Nanobody edits against phage tail assembly chaperone G

The target is phage tail assembly chaperone G from Clostridium cadaveris.

Target sequence: MKITINNKEYKSVKMTRKYYKIYMEAFKQLENKEMYEDDDLDLMIKILVKLYDNNFTEDDINNELSVYEIVYNFMMLQENELLELNKKIEKAQKAFQKSKQ

Starting nanobody, numbered sequentially along the chain: QVQLQQSGGGLVQAGGSLRLSCAASGRTPGILFMGWFRQAPGKEREFVGGIYHRSGKTTYADSVRGRFTISRDDAKATVYLQMNSLKPEDTAVYYCATINRFGPMLGSSNYGIWGQGTQVTVSS

Predicted structure:
């Protein structure tokens, strides 16, 4: 995943089991909410800093990203991983079907 | 809860087209992916294709790629399956379903909420 803050582009870490556990612990607290409170945004910001390898600070996010951008980038971390997983599964299926021809 | 109401379907001649609809009602936070499955008589449910909720990217099974198209209308909270160049082997009950947590799109057990199903019959 990529995020732009202060005209600089940053790339998220590889979603290793370590980072996946960190992300999912936060996501489970948020997944059934209809409205995000300030504490929920604080949690999202904290996770964004960690999953971008601390290459920017919470203050950078608080000052430079809209509330919409915070929520969007937090949620896209998981959706992007689902996309990447399904790409790998699709490639494996095509290779298997090709070997049977 | 989310509820999925399906519509469309019916009987069509080979080479024809149909559009299926899957309308979501209720609260939708946490939806990651909307998938389409089909089940022919005596067969297991198989993945047809789907759409990622936020990015809008689509994916398709090889058996339908190039013939079926998934789109959505965000204002109506509705996902469509446009089926073109239909073949008798496309005859099945079609289901829409959602993934709300991380899990493979091909595994039907990873889907939490299912539509009621819509019969599609393609005559030769």
């Amino acid at each position: 995943m990529k995020i732009t803050i202060n005209n600089k582009e940053y790339k998220s870490v590889k979603m290793t089991r370590k980072y996946y556990k960190i992300y999912m612990e936060a996501f489970k607290q948020l997944e059934n909410k209809e409205m995000y409170e300030d504490d929920d945004l604080d949690l999202m910001i904290k996770i964004l800093v960690k999953l971008y390898d601390n290459n920017f600070t919470e203050d950078d996010i608080n000052n430079e990203l809209s509330v919409y951008e915070i929520v969007y980038n937090f949620m896209m971390l998981q959706e992007n991983e689902l996309l990447e997983l399904n790409k790998k599964i699709e490639k494996a299926q095509k290779a298997f079907q090709k070997s049977k021809q | 809860q989310v509820q999925l109401q399906q519509s469309g379907g019916g009987l069509v001649q080979a080479g024809g087209s149909l559009r299926l609809s899957c309308a979501a009602s209720g609260r939708t936070p946490g939806i990651l992916f909307m998938g389409w499955f089909r089940q022919a008589p005596g067969k297991e449910r198989e993945f047809v294709g789907g759409i990622y909720h936020r990015s809008g990217k689509t994916t398709y099974a090889d058996s339908v790629r190039g013939r079926f198209t998934i789109s959505r209308d965000d204002a109506k909270a509705t996902v469509y399956l446009q089926m073109n160049s239909l073949k008798p082997e496309d005859t099945a009950v079609y289901y829409c379903a959602t993934i709300n947590r991380f899990g493979p799109m091909l595994g039907s057990s990873n889907y939490g909420i299912w539509g009621q199903g819509t019969q599609v019959t393609v005559s030769s």

Every structure and every effect on binding described here is inferred by computation, and none is measured.

1. Problem: What does R101L, in the nanobody's CDR3, do to binding? Solution: It weakens predicted binding, so the starting design remains the incumbent. R101 only grazes target Q78, yet with leucine there the nanobody has no reliable placement. So faint a contact does not explain the loss.

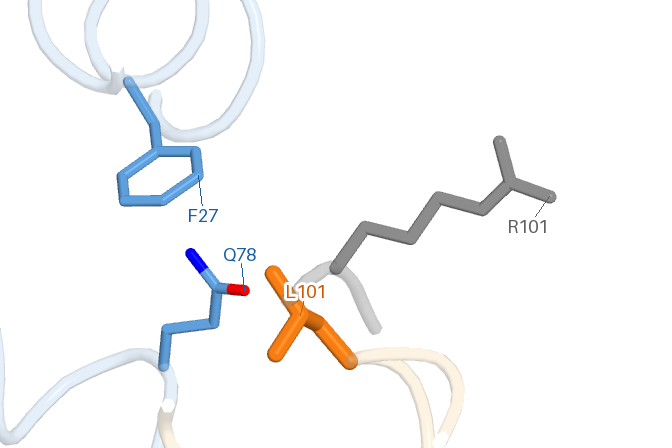
R101L laid onto the earlier pose near target F27 and Q78, with the old side chain gray, the new one orange and target residues blue. In every panel, a dashed line is a polar contact in that particular model; the description keeps to bonds found in a majority of the models.

2. Problem: For binding to the target, is L32R/S55T an upgrade or a downgrade? Solution: A predicted downgrade. In the incumbent, L32 of CDR1 rests against target Q78 and L82, and S55 of CDR2 hydrogen-bonds to target E79. The variant's placement is uncertain. A charge at the leucine's packing site or a branch at the serine's could be responsible.

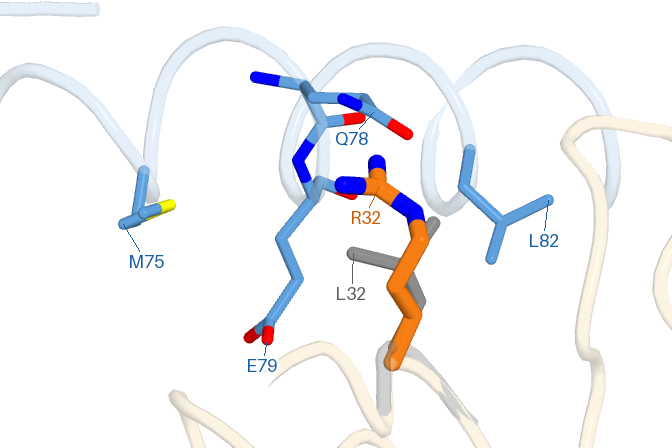
L32R laid onto the earlier pose, beside target Q78, E79 and L82.

3. Problem: Does S55G/N100W favour binding or disfavour it? Solution: It disfavours predicted binding. Glycine removes the hydroxyl that S55 offers target E79, while tryptophan adds bulk in CDR3 where N100 just brushes target F27. No dependable complex emerges, and either edit may be the cause.

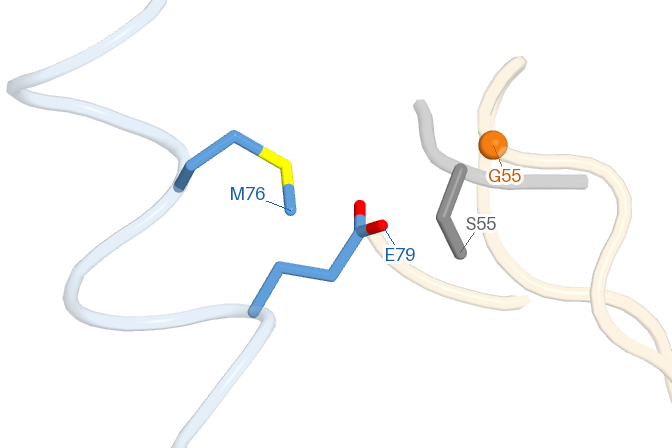
S55G laid onto the earlier pose, beside target M76 and E79.

4. Problem: What does M105L do to binding? Solution: It greatly strengthens predicted binding, and the variant becomes the incumbent. In CDR3, M105 lies against target N86 and makes a backbone hydrogen bond to it. Leucine keeps these contacts and also reaches target L82. Nearby, binder G103 gains a backbone hydrogen bond to N86, though binder P104 leaves target L85. The branched, less flexible leucine probably seats the loop better against this helix.

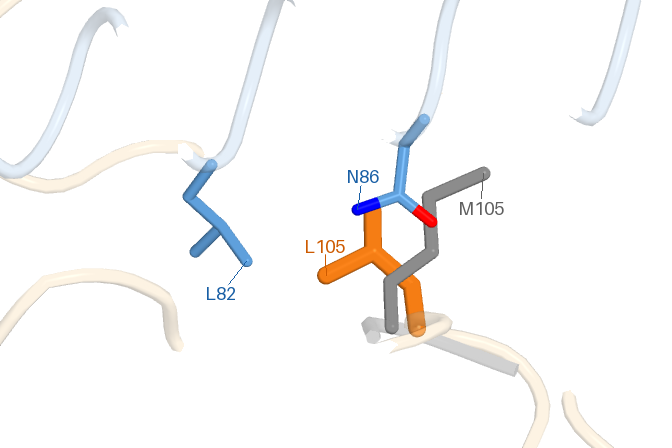
M105L with target L82 and N86.

5. Problem: Is Y52L/I99V an upgrade or a downgrade for binding? Solution: A large predicted downgrade. Y52 in CDR2 covers target E79, L82 and L83, whereas leucine misses L82. I99 in CDR3 also meets L82, and the shorter valine holds no lasting contact. Elsewhere, binder R27 loses target N32, while binder D62 gains a salt bridge to target K94. Uncovering the hydrophobic L82 is a plausible cost.

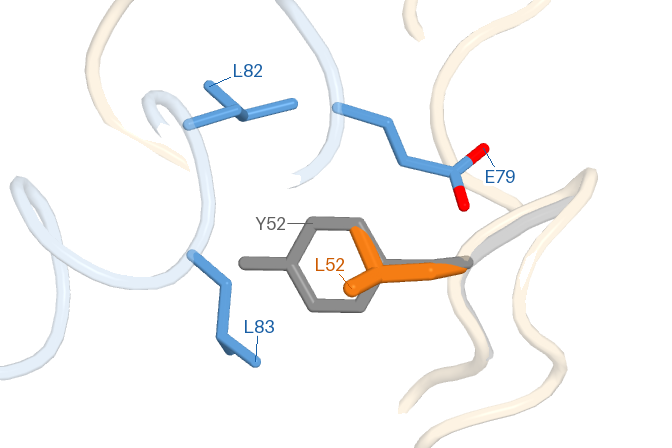
Y52L with target E79, L82 and L83, the old binder laid onto the new pose.

6. Problem: Does Y52L alone favour binding or disfavour it? Solution: It strongly disfavours predicted binding. Without the tyrosine across target E79, L82 and L83, the nanobody cannot be placed with confidence. This edit suffices for a large loss without I99V, suggesting that leucine cannot replace the ring's broad surface.

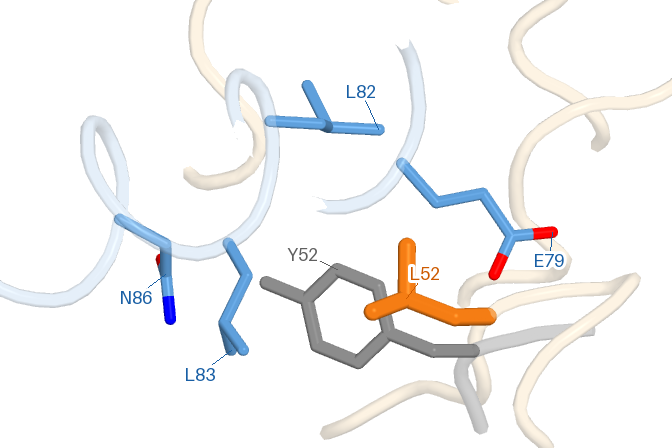
Y52L with target E79, L82, L83 and N86.

7. Problem: What does L32F/Y52G do to binding? Solution: It sharply weakens predicted binding. Phenylalanine at 32 keeps target Q78 and E79 but trades L82 for F27. Glycine at 52 scarcely reaches E79 and gives up L82 and L83, although binder F33 picks up L83. Both edited positions withdraw from target L82, and their effects cannot be separated.

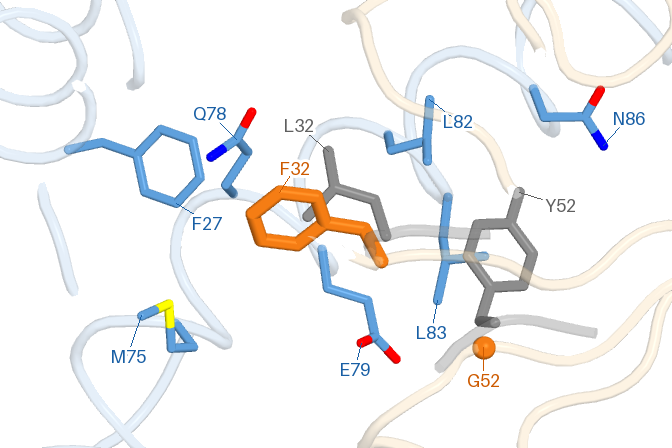
L32F/Y52G with target F27, Q78, E79, L82 and L83.

8. Problem: Is the R54K/F102E variant an upgrade or a downgrade? Solution: A large downgrade in computed binding, with no trustworthy placement. R54 in CDR2 lies along target M75, M76 and E79, and F102 in CDR3 covers target E81, L82 and L85. Glutamate would bring a negative charge beside E81 and the leucines, a likely mismatch, though the lysine may contribute too.

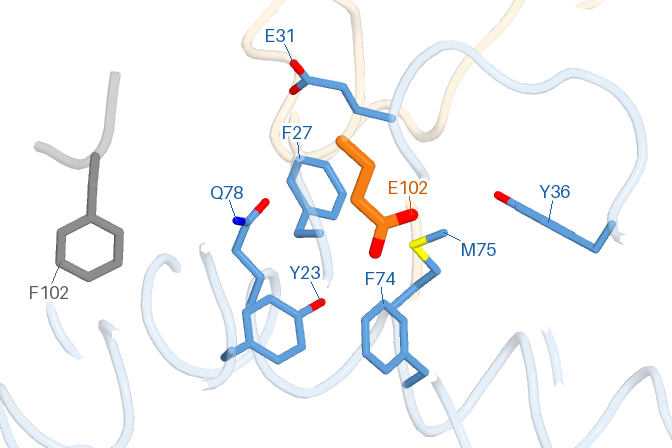
F102E laid onto the earlier pose, with target residues including F27, E31, M75 and Q78.

9. Problem: Does Y52L/F102V favour binding or disfavour it? Solution: It heavily disfavours predicted binding. Both edits remove aromatic rings that touch target L82, and the resulting complex is uncertain. Since Y52L alone already causes a large loss, this step says little about valine at 102.

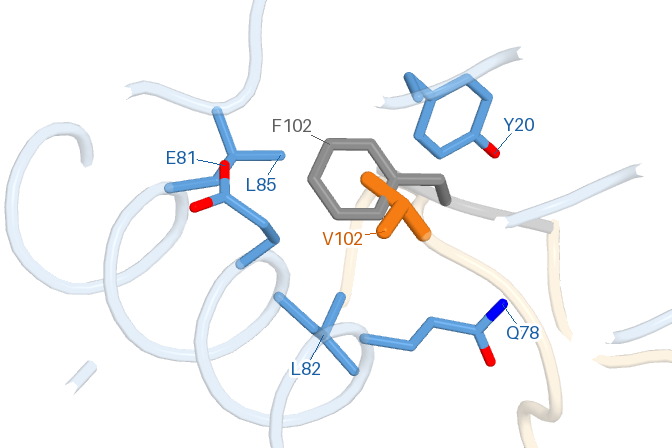
F102V laid onto the earlier pose, beside target Y20, E81, L82 and L85.

10. Problem: What does R54I do to binding? Solution: Nothing notable; predicted binding holds steady, and the incumbent keeps R54. Isoleucine preserves the packing against target M75, M76 and E79, retains the backbone hydrogen bond to E79, and adds target Y72. The arginine's charge seems dispensable, with its backbone and hydrocarbon stem doing the work.

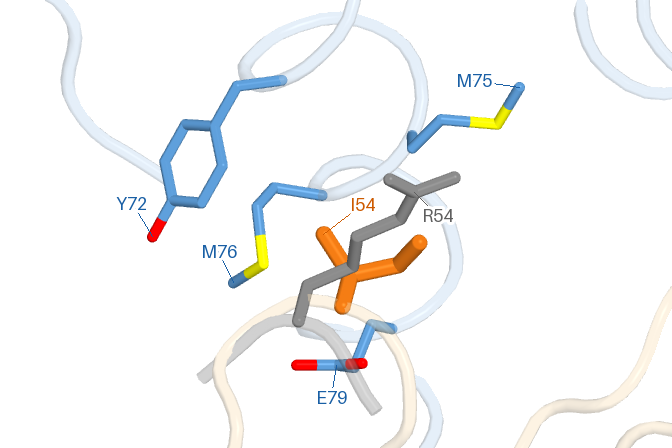
R54I with target Y72, M75, M76 and E79.

11. Problem: For binding, is R27K/G103P an upgrade or a downgrade? Solution: A steep predicted downgrade, leaving the nanobody without a convincing placement. R27 in CDR1 touches target N32 and E34 and hydrogen-bonds to the N32 backbone, while G103 bonds through its own backbone to target N86. Proline lacks an amide hydrogen and constrains the loop, which could break that bond, but its effect is not isolated.

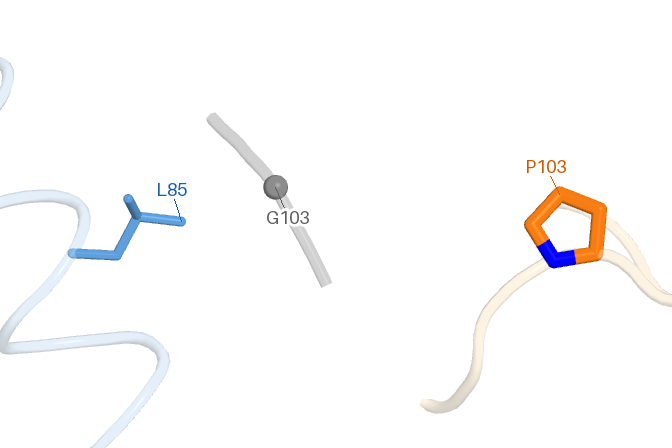
G103P laid onto the earlier pose, beside target L85.

12. Problem: Does L32I/I99K favour binding or disfavour it? Solution: It strongly disfavours modelled binding. Isoleucine at 32 keeps target Q78 and L82 but loses E79, and binder H53 loses its backbone hydrogen bond to E79. Lysine at 99 still touches L82, now bringing a charge near that nonpolar side chain. Either the charge or the reduced contact with E79 could account for the loss.

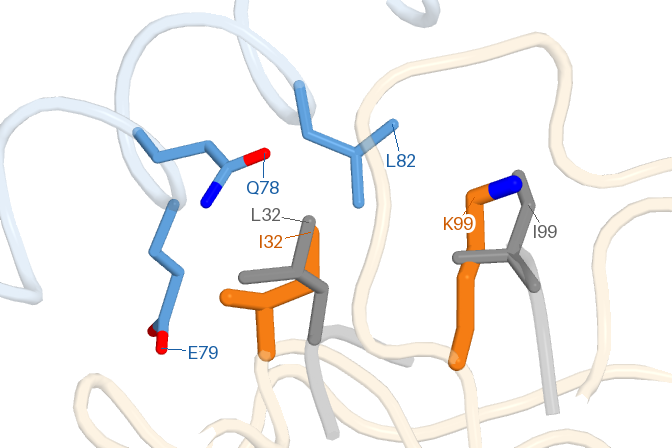
L32I/I99K with target Q78, E79 and L82.

13. Problem: What does L32K/L105Y do to binding? Solution: It greatly weakens predicted binding. Lysine at 32 hydrogen-bonds to target Q78 but leaves E79 and L82. Tyrosine at 105 holds target N86 but likewise leaves L82. New polar links, from binder T59 to target E90 and binder D62 to target K94, apparently cannot make up for the lost hydrophobic packing.

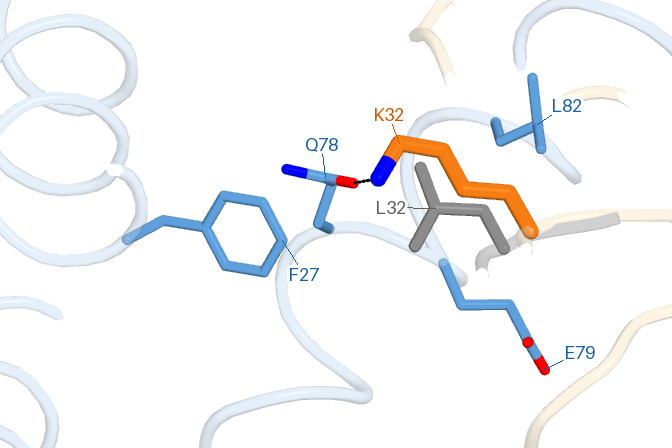
L32K with target F27, Q78, E79 and L82.

14. Problem: Is F102Q an upgrade or a downgrade for binding? Solution: A large predicted downgrade. Phenylalanine lies against target E81, L82 and L85, and with glutamine no reliable complex is found. Glutamine is polar but uncharged, so this single edit suggests that the site needs a nonpolar surface, and that avoiding charge is not enough.

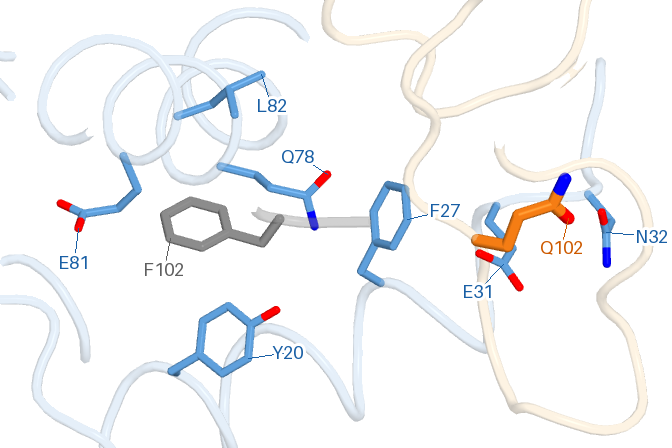
F102Q laid onto the earlier pose, with target residues including Y20, Q78, E81 and L82.

15. Problem: Does R27K/L105Y favour binding or disfavour it? Solution: It strongly disfavours computed binding. Lysine at 27 stays against target N32 and E34 but drops the hydrogen bond to the N32 backbone. Tyrosine at 105 gains a hydrogen bond to target E90 while losing L82, and binder G103 no longer bonds to target N86. Both variants carrying Y105 lose its L82 contact, which casts suspicion on tyrosine, although it is not tested alone.

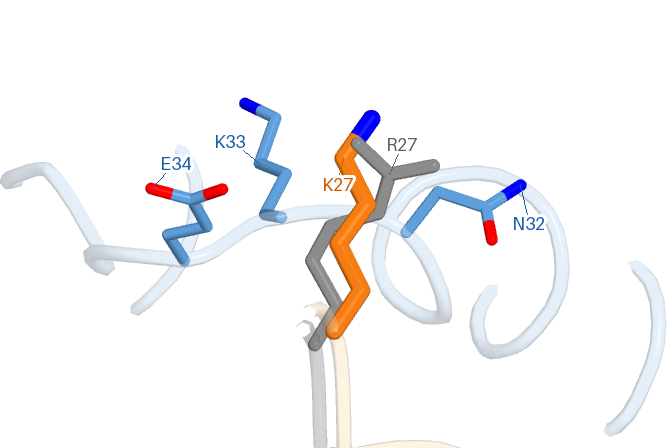
R27K with target N32, K33 and E34.

16. Problem: What does K57M/F102I do to binding? Solution: It strengthens predicted binding, and both edits join M105L in the incumbent. Methionine at 57, in CDR2, keeps the lysine's contact with target L83 and removes a positive charge near target K87. Isoleucine at 102 retains target E81, L82 and L85 and adds Y20 and Q78. Relieved repulsion and a better nonpolar fit are both plausible, and neither edit can claim the gain alone.

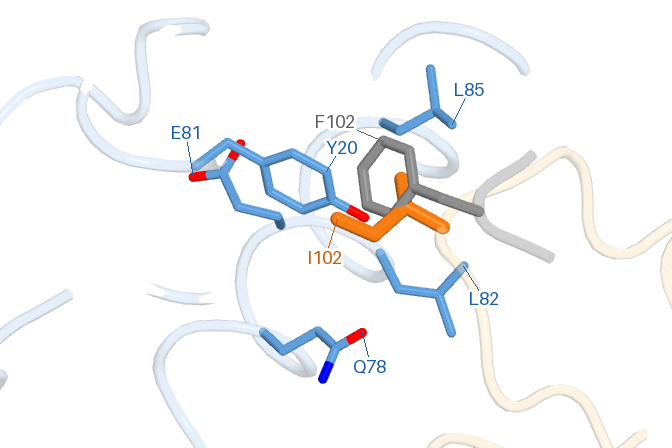
F102I with target Y20, Q78, E81, L82 and L85.

17. Problem: Is P29L/G103A an upgrade or a downgrade for binding? Solution: A predicted upgrade, and the incumbent takes both edits. P29 in CDR1 only skims the target, whereas leucine settles against target L30, Y36 and M75. Alanine at 103 preserves the backbone hydrogen bond to target N86. Covering the hydrophobic patch is the more visible explanation, but alanine may also steady CDR3.

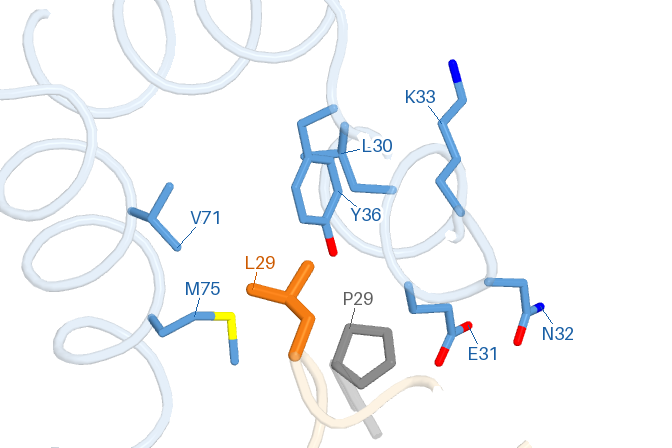
P29L with target residues including L30, Y36 and M75.

18. Problem: Does I102V favour binding or disfavour it? Solution: Neither, it seems from the prediction, so I102 stays. The smaller valine lets go of target Y20 and Q78 but keeps E81, L82 and L85. Nonpolar packing on that stretch, common to phenylalanine, isoleucine and valine, appears to be what matters here.

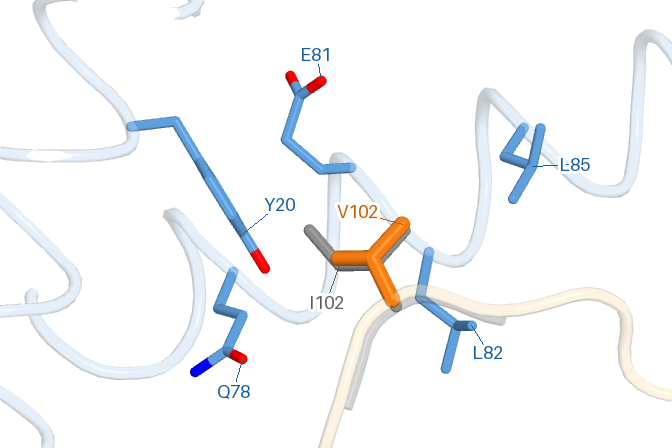
I102V with target Y20, Q78, E81, L82 and L85.

19. Problem: What does G30S/L106Y do to binding? Solution: Nothing notable; predicted binding is about level, and the incumbent stands. Both original residues make only glancing contact. Serine in CDR1 now meets target F27 and E31 and hydrogen-bonds to the E31 backbone, while tyrosine in CDR3 reaches target I89. Binder L29 loses target M75, however, so gains and losses may cancel.

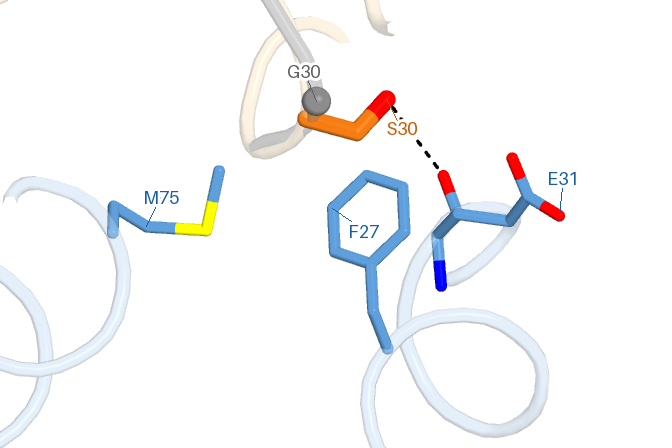
G30S with target F27, E31 and M75.

The best design overall carries P29L/K57M/F102I/G103A/M105L. Its predicted binding is far better than that of the start, and its interface is modelled with confidence.

Final nanobody: QVQLQQSGGGLVQAGGSLRLSCAASGRTLGILFMGWFRQAPGKEREFVGGIYHRSGMTTYADSVRGRFTISRDDAKATVYLQMNSLKPEDTAVYYCATINRIAPLLGSSNYGIWGQGTQVTVSS

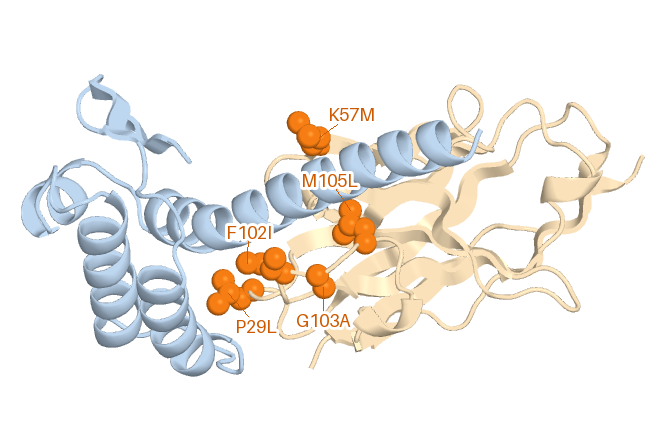
The whole final complex, with the target pale blue, the nanobody pale orange and the side chains that differ from the start as orange spheres.

What, then, does this target want from a binder? The predictions favour nonpolar packing around target L82 and its helical neighbours. That means leucine at binder positions 32 and 105, tyrosine at 52, and a hydrophobic residue at 102, where isoleucine and valine serve about equally. They also favour leucine at 29, facing target L30, Y36 and M75, and methionine at 57, against target L83, though each is supported only as part of a pair of edits.

Polar contacts flank this core. Target E79 takes hydrogen bonds from the binder backbone at 53 to 55 and from the S55 hydroxyl, while target N86 bonds to the backbone at 103 and 105. Position 103 accommodates glycine or alanine, and 54 accepts arginine or isoleucine. In the final model, binder R27 and R101 form salt bridges with target E34 and E31, respectively.

The predictions argue against leucine at 52 or 101 and against a polar residue at 102. With less certainty, because the edits come in pairs, they discourage charge at 32 or 99, replacing S55, proline at 103 and tyrosine at 105. Extra contacts at the rim are not expected to repay the loss of packing on target L82.